A minibinder against a Terrabacteria group acyltransferase

The starting design is a 78-residue minibinder that lays its first strand alongside a strand of the target, an acyltransferase from the Terrabacteria group, and rests two helices and a loop on the adjoining surface. All complexes here are computer models, and the binding outcomes are predicted from them rather than measured.

Target sequence: MQITHGKHIRCGKNVKFEDFSEIHGLCSDGLNFGDYVTISRGVMIRPSSYYGGDYGIGLTMGEHSSIGPYGYIGCSGKITIGKNVMFGPKCSLFAENHVFSDTECSIKSQGVQRKGITIEDDCWIGSNVTILDGVTIGKGSVIGAGTLVTKDIPADSIIVDKREKSIRNR

Starting binder: GSGEPVVIPVKKSNLTEKQAREELLALLDRGASEVEILRIIAQNVKLARRIMREHGFFELPAMNAPTRARLREVLARQ

In silico complex, binder last:
Amino acid sequence: MQITHGKHIRCGKNVKFEDFSEIHGLCSDGLNFGDYVTISRGVMIRPSSYYGGDYGIGLTMGEHSSIGPYGYIGCSGKITIGKNVMFGPKCSLFAENHVFSDTECSIKSQGVQRKGITIEDDCWIGSNVTILDGVTIGKGSVIGAGTLVTKDIPADSIIVDKREKSIRNR
Amino acid sequence: GSGEPVVIPVKKSNLTEKQAREELLALLDRGASEVEILRIIAQNVKLARRIMREHGFFELPAMNAPTRARLREVLARQ
Repeated sequence: MQITHGKHIRCGKNVKFEDFSEIHGLCSDGLNFGDYVTISRGVMIRPSSYYGGDYGIGLTMGEHSSIGPYGYIGCSGKITIGKNVMFGPKCSLFAENHVFSDTECSIKSQGVQRKGITIEDDCWIGSNVTILDGVTIGKGSVIGAGTLVTKDIPADSIIVDKREKSIRNR
Repeated sequence: GSGEPVVIPVKKSNLTEKQAREELLALLDRGASEVEILRIIAQNVKLARRIMREHGFFELPAMNAPTRARLREVLARQ
């Protein structure tokens, strides 16, 4: 476990950071973990922008939520995770996107969008799920393994990859 | 198809723990699709998580053949 800028990290009761987790606290809103949150083995929480620039915003997780092993939490934009949310292994959340409007300018000169990500209470997210900037996942939703989530998901829903197998139809 | 994810609304239910176990087992016995299994889970996520954790499933697994067989085995013991 590695922690940087720990004074910006606030934990409730019985918060666990497992081995090889990497927790970076340099962000404007800090990292806030409710009671009984678990950050599993090898998880990286990184608020700094991948594209450079100012400090990121940070992460809030409600009580009894967990991030599965080897997950990546890019909280340059604000990430809000509600209560009782569970992620499987190897999920990635990217709460920023590069604004690229001119191919002749350097990437650094064009800025970064940080709409954020919101995952409401009681969601259960499968393994290898990727969630992009600007997404809200509504309360009580279940995300099938391997899903790429680019748009908002309503409450009380399931989401799976569309899998039309040309060979299989019996 | 475009390959975009499919979003399916699920009506929540007041299934008892016994009913939830029986529904899941019945789906697994008939080789039901991942979507059908996830629909039962999503009817009461908290209950489904509790049932699965009691049998060693601490995360939502991909519903592949080994996972289905394991889940079917542990549910049938109840």

Binder Val6, Ile8 and Val10 make backbone hydrogen bonds to target Val160, Ile158 and Asp156. From the second helix, Leu38 and Ala42 meet target Ile158 and Val142, while binder Ile41, Val45, Arg49, Met52 and Leu60 gather around target Trp124. Each mutant is compared with its parent, the best design up to that point.

1. On this prediction, V7F would make binding weaker. In the binder's strand, phenylalanine touches the same target residues as valine did: Ile153, Pro154 and Ile159. The larger ring gains no new partner, though the contacts alone do not explain the loss. Val7 stays.

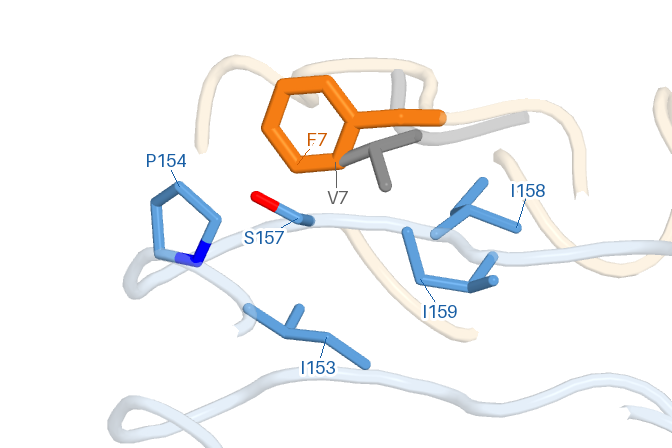
V7F beside target Ile153, Pro154 and Ile159, with the old side chain gray, the new one orange and the target's residues blue. Here and below, any dashes link polar atoms that lie close in one sampled model; the text goes by what most predictions agree on, which may be fewer bonds.

2. The predicted consequence of L60A is strengthened binding. Leucine in this binder loop lay against target Trp124 and Gly126. Alanine keeps Trp124, adds Met86 and Phe87, and forms a backbone hydrogen bond with Phe87, probably because a small side chain lets the main chain approach. Elsewhere, binder Val10, Leu38 and Val45 gain packing, while Arg49 gives up target Trp124 and its bond to Asn84. This mutant becomes the parent.

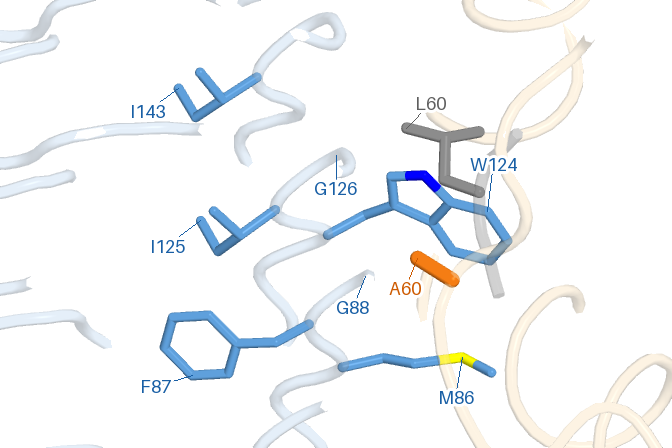
L60A with target Met86, Phe87, Trp124 and Gly126.

3. The binder is altered by V6E, and its modeled grip loosens greatly. The strand keeps its backbone bond to target Val160 but loses the packing against Lys162, and binder Lys12 and Val45 also shed contacts. A nearby lysine might seem to invite glutamate, but β-branched valine probably supports the paired strand better.

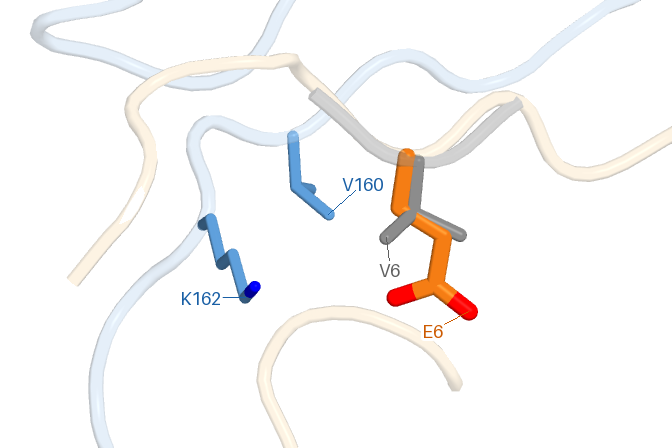
V6E next to target Val160 and Lys162.

4. The binder bearing S2E and F57H is predicted to fall far short of the parent. Both positions lie in loops, where Ser2 had no lasting target contact and Phe57 only grazed target Met86. The mutant cannot be placed reliably on the target, so there are no new contacts to read, and neither substitution can be singled out.

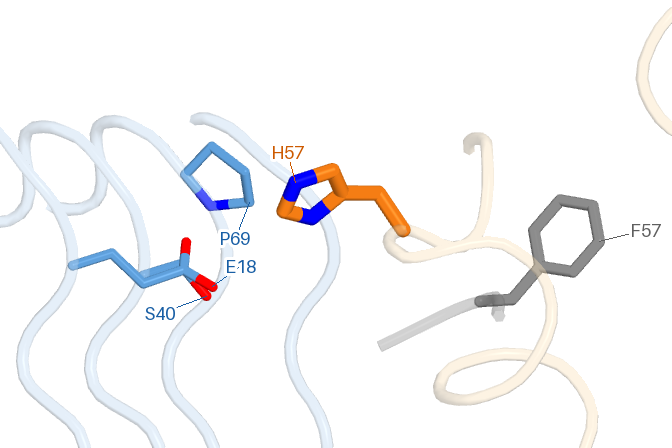
F57H with target Glu18, Ser40 and Pro69.

5. The computed affinity of the P9K and E34L mutant comes out far behind the parent's. Pro9, in the strand, brushed target Asp156 and Ser157, while Glu34, in the second helix, hydrogen-bonded to the backbone of target Ala145. A leucine side chain cannot make that bond, but with both changes present and no trustworthy model of the complex, the cause stays open.

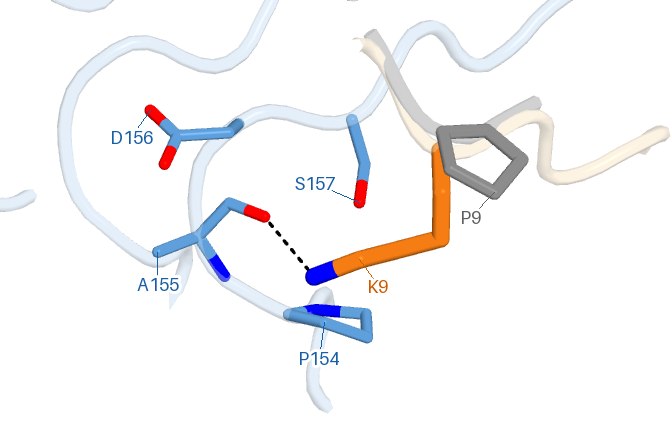
P9K near target Asp156 and Ser157.

6. On this prediction, F57Y with A60N would make binding much weaker. The binder shifts, and Tyr57 reaches target Pro69's neighborhood by packing against target Pro89, while Asn60 loses all of alanine's contacts, including the backbone bond to target Phe87. Binder Arg49 regains its bond to target Asn84, but Val10, Leu38 and Val45 lose packing. Dislodging position 60 is a plausible cause, although the substitutions are not separated.

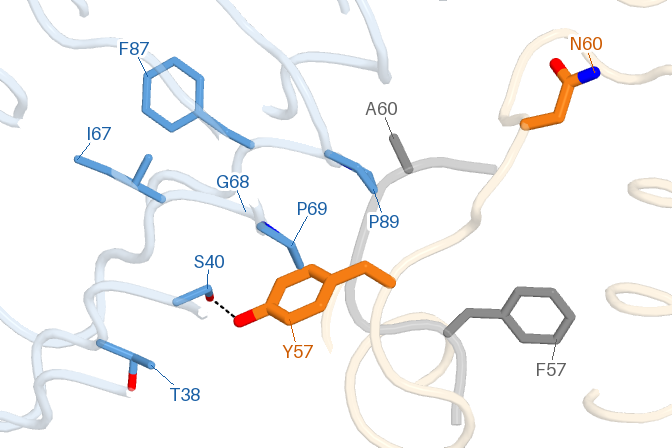
A60N and F57Y near target Pro69, Phe87 and Pro89, with the old binder laid onto the new pose.

7. The expected consequence of P5V with A42G is stronger binding. In the strand, Pro5 lay against target Thr147, whereas Val5 meets Ile159. In the second helix, Ala42 packed against target Val142 and Ile158, whereas glycine only skims Gly140 and Val142. Valine may suit the strand better, and removing a methyl may let the helix settle, but the credit belongs to the pair. Both join L60A in the parent.

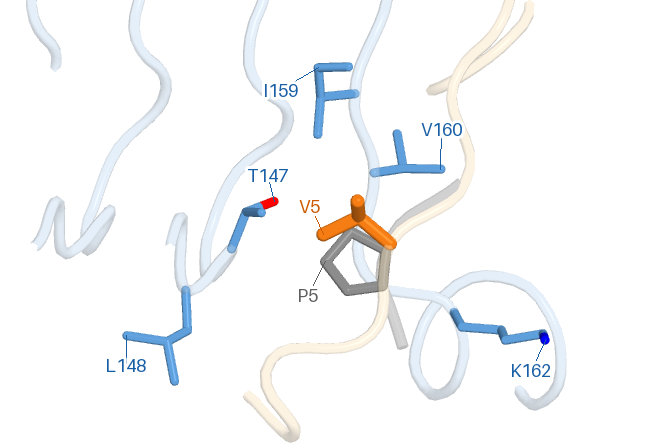
P5V with target Thr147 and Ile159.

8. The binder is altered by K46S, and its predicted grip stays about as it was. Serine in the third helix touches target Asn84 just as lysine did, suggesting that neither length nor positive charge matters much here. The parent keeps Lys46.

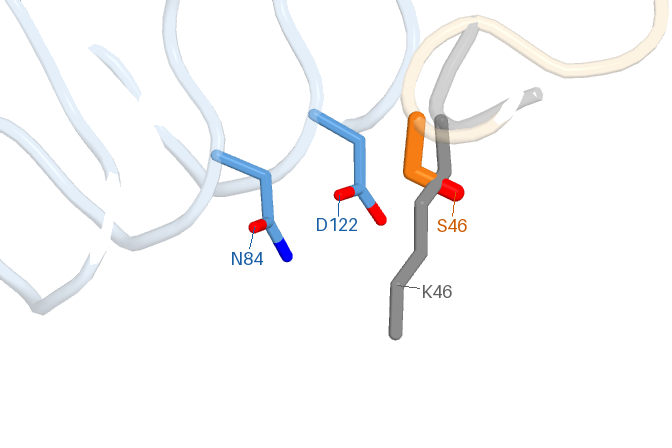
K46S beside target Asn84 and Asp122.

9. The binder bearing V6E and R39V performs far below the parent in the calculation. Val39, in the second helix, preserves arginine's contact with target Ile158, and this time Glu6 keeps both the Val160 bond and the Lys162 packing. Only binder Val45's contact with target Cys123 goes, so the contacts explain little. V6E was already costly alone, and its penalty may lie more in strand preference than in any lost contact.

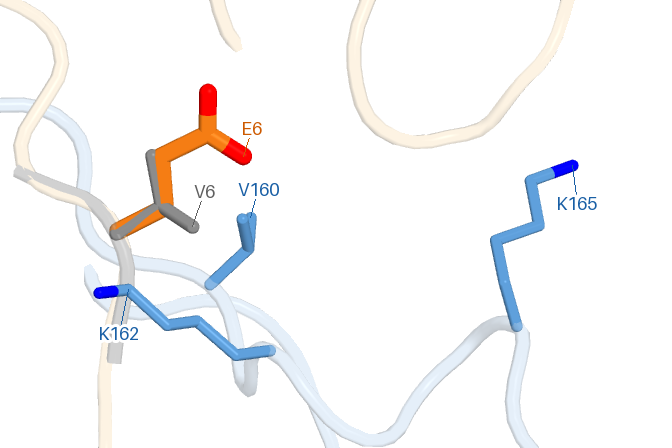
V6E with target Val160, Lys162 and Lys165.

10. The modeled affinity of the V7I and A48F mutant, set against the parent, comes out far behind. Ile7 adds target Ile153 to valine's contacts, while Phe48 in the third helix, like the alanine before it, hardly reaches target Trp124. Binder Ile8 and Arg49 gain contacts, but Val10 and Leu38 lose some packing and Glu34 loses its bond to target Ala145. Extra bulk at either site may disturb the fit.

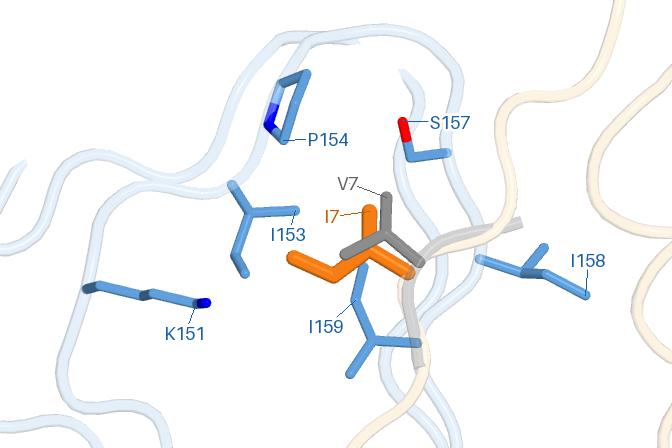
V7I among target Ile153, Pro154 and Ile159.

11. On this prediction, A60V would make binding much weaker. Valine still touches target Trp124 but loses Met86 and Phe87, backbone bond included, and binder Val10, Glu34 and Val45 lose contacts too. Leucine, asparagine and valine all lack the Phe87 bond, which suggests that this loop seats properly only with a very small side chain.

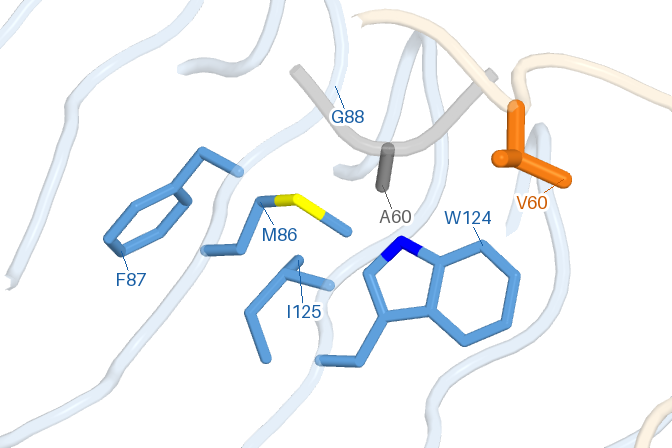
A60V with target Met86, Phe87 and Trp124.

12. The computed consequence of G3S is essentially preserved binding. Near the binder's amino terminus, glycine made glancing contact with target Leu148 and Thr150, and serine finds no steady partner. The position seems to contribute little, and Gly3 stays.

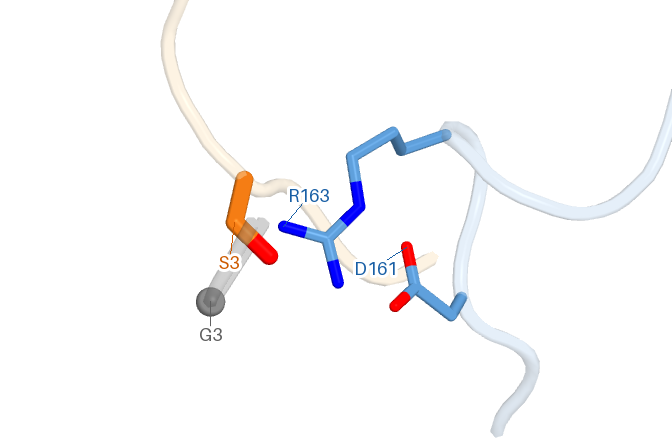
G3S near target Asp161 and Arg163, with the old binder superposed on the new pose.

13. The binder is altered by V6E and S33D, and its predicted hold slackens sharply. Glu6 keeps the backbone bond to target Val160 but loses the Lys162 packing. Loop position 33 makes no stable target contact as serine or aspartate. V6E could account for the result, given its effect alone, though that does not clear S33D.

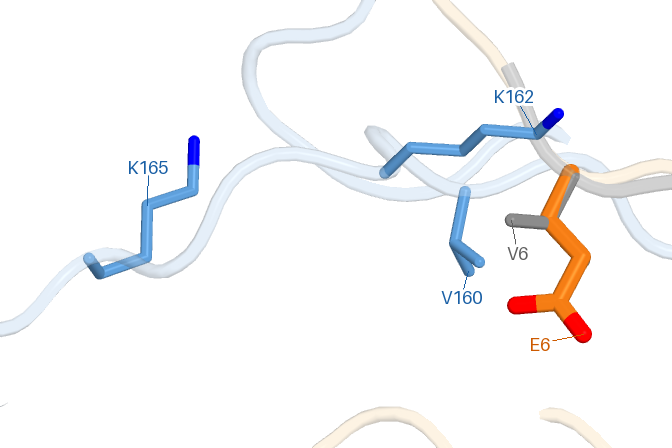
V6E alongside target Val160, Lys162 and Lys165.

14. The binder bearing F57L is expected to underperform the parent by a wide margin. No dependable binding arrangement emerges, although Phe57 made only slight contact with target Met86. The phenyl ring may help organize the binder's own loop leading to Ala60. That inference also fits the histidine and tyrosine mutants, but only leucine tests the position alone.

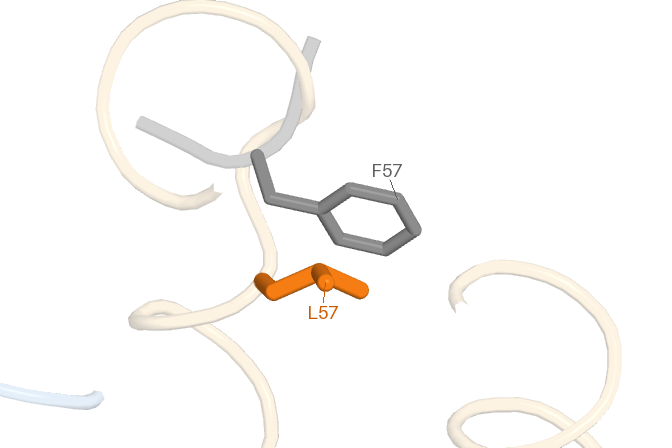
F57L, with the mutant laid onto the earlier design's pose and no target residue close enough to draw.

15. The predicted affinity of the K11E and S33D mutant comes out far behind the parent's. Neither loop position holds the target before or after, yet the binder shifts. Its Met52 gains target Met86, while its Glu34, Val35 and Leu38 lose target Ala145, Val160 and Val142 respectively. The added negative charge may be responsible, but no direct contact shows how.

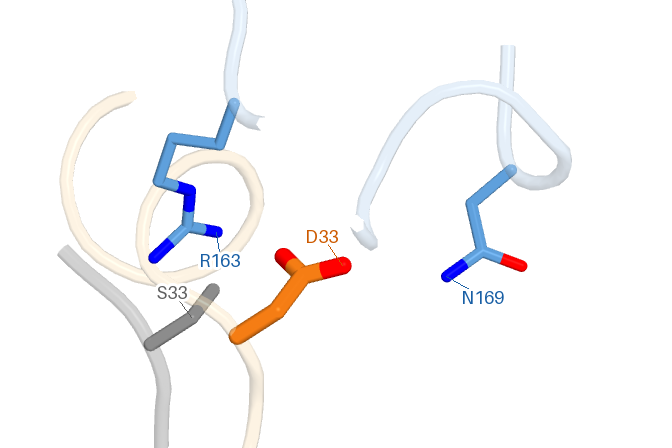
S33D with target Arg163 and Asn169.

16. On this prediction, S33D with R49I would make binding weaker. Position 33 again stays clear of the target. In the third helix, Arg49 bonded to the backbone of target His64 and lay against His64, Asn84 and Met86; isoleucine keeps Met86 and adds Trp124, but its side chain cannot hydrogen-bond. Binder Arg53 takes up a bond to His64 and Lys46 forms a salt bridge with target Asp122, perhaps compensating in part, while binder Val35, Val45 and Ala60 lose packing. Neither substitution is isolated, and neither is kept.

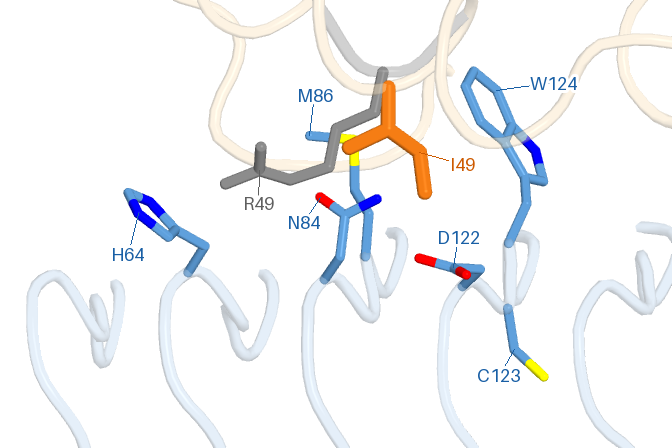
R49I among target His64, Asn84, Met86 and Trp124.

The best design is mutant 7, which carries P5V, A42G and L60A and is predicted to bind far better than the start, with a confidently modeled interface.

Final binder: GSGEVVVIPVKKSNLTEKQAREELLALLDRGASEVEILRIIGQNVKLARRIMREHGFFEAPAMNAPTRARLREVLARQ

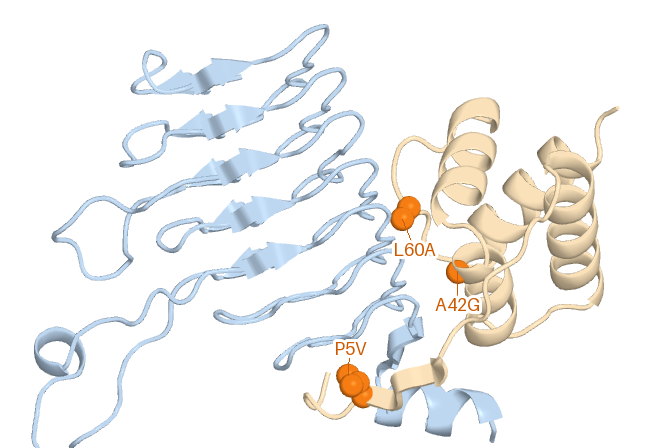
The whole final complex, with the target pale blue, the binder pale orange and the side chains that differ from the start as orange spheres.

For this target, the predictions favor a binder strand paired with the backbone from Asp156 to Lys162, with valines at binder positions 6 and 7; Val5 is supported only together with Gly42. They favor hydrophobic helix faces, with binder Val35 and Leu38 covering target Val160, Val142 and Ile158, and binder Ile41, Val45 and Met52 around target Trp124. Position 60 needs alanine's small size, apparently so that its backbone can bond to target Phe87. Binder Glu34 and Arg49 supply hydrogen bonds to the target backbone and look worth keeping, though neither is tested alone. The predictions disfavor glutamate at 6, extra bulk at 7 or 60, and replacement of Phe57, however little it touches the target. Acidic residues at 11 and 33 are also suspect, but only on the evidence of paired substitutions.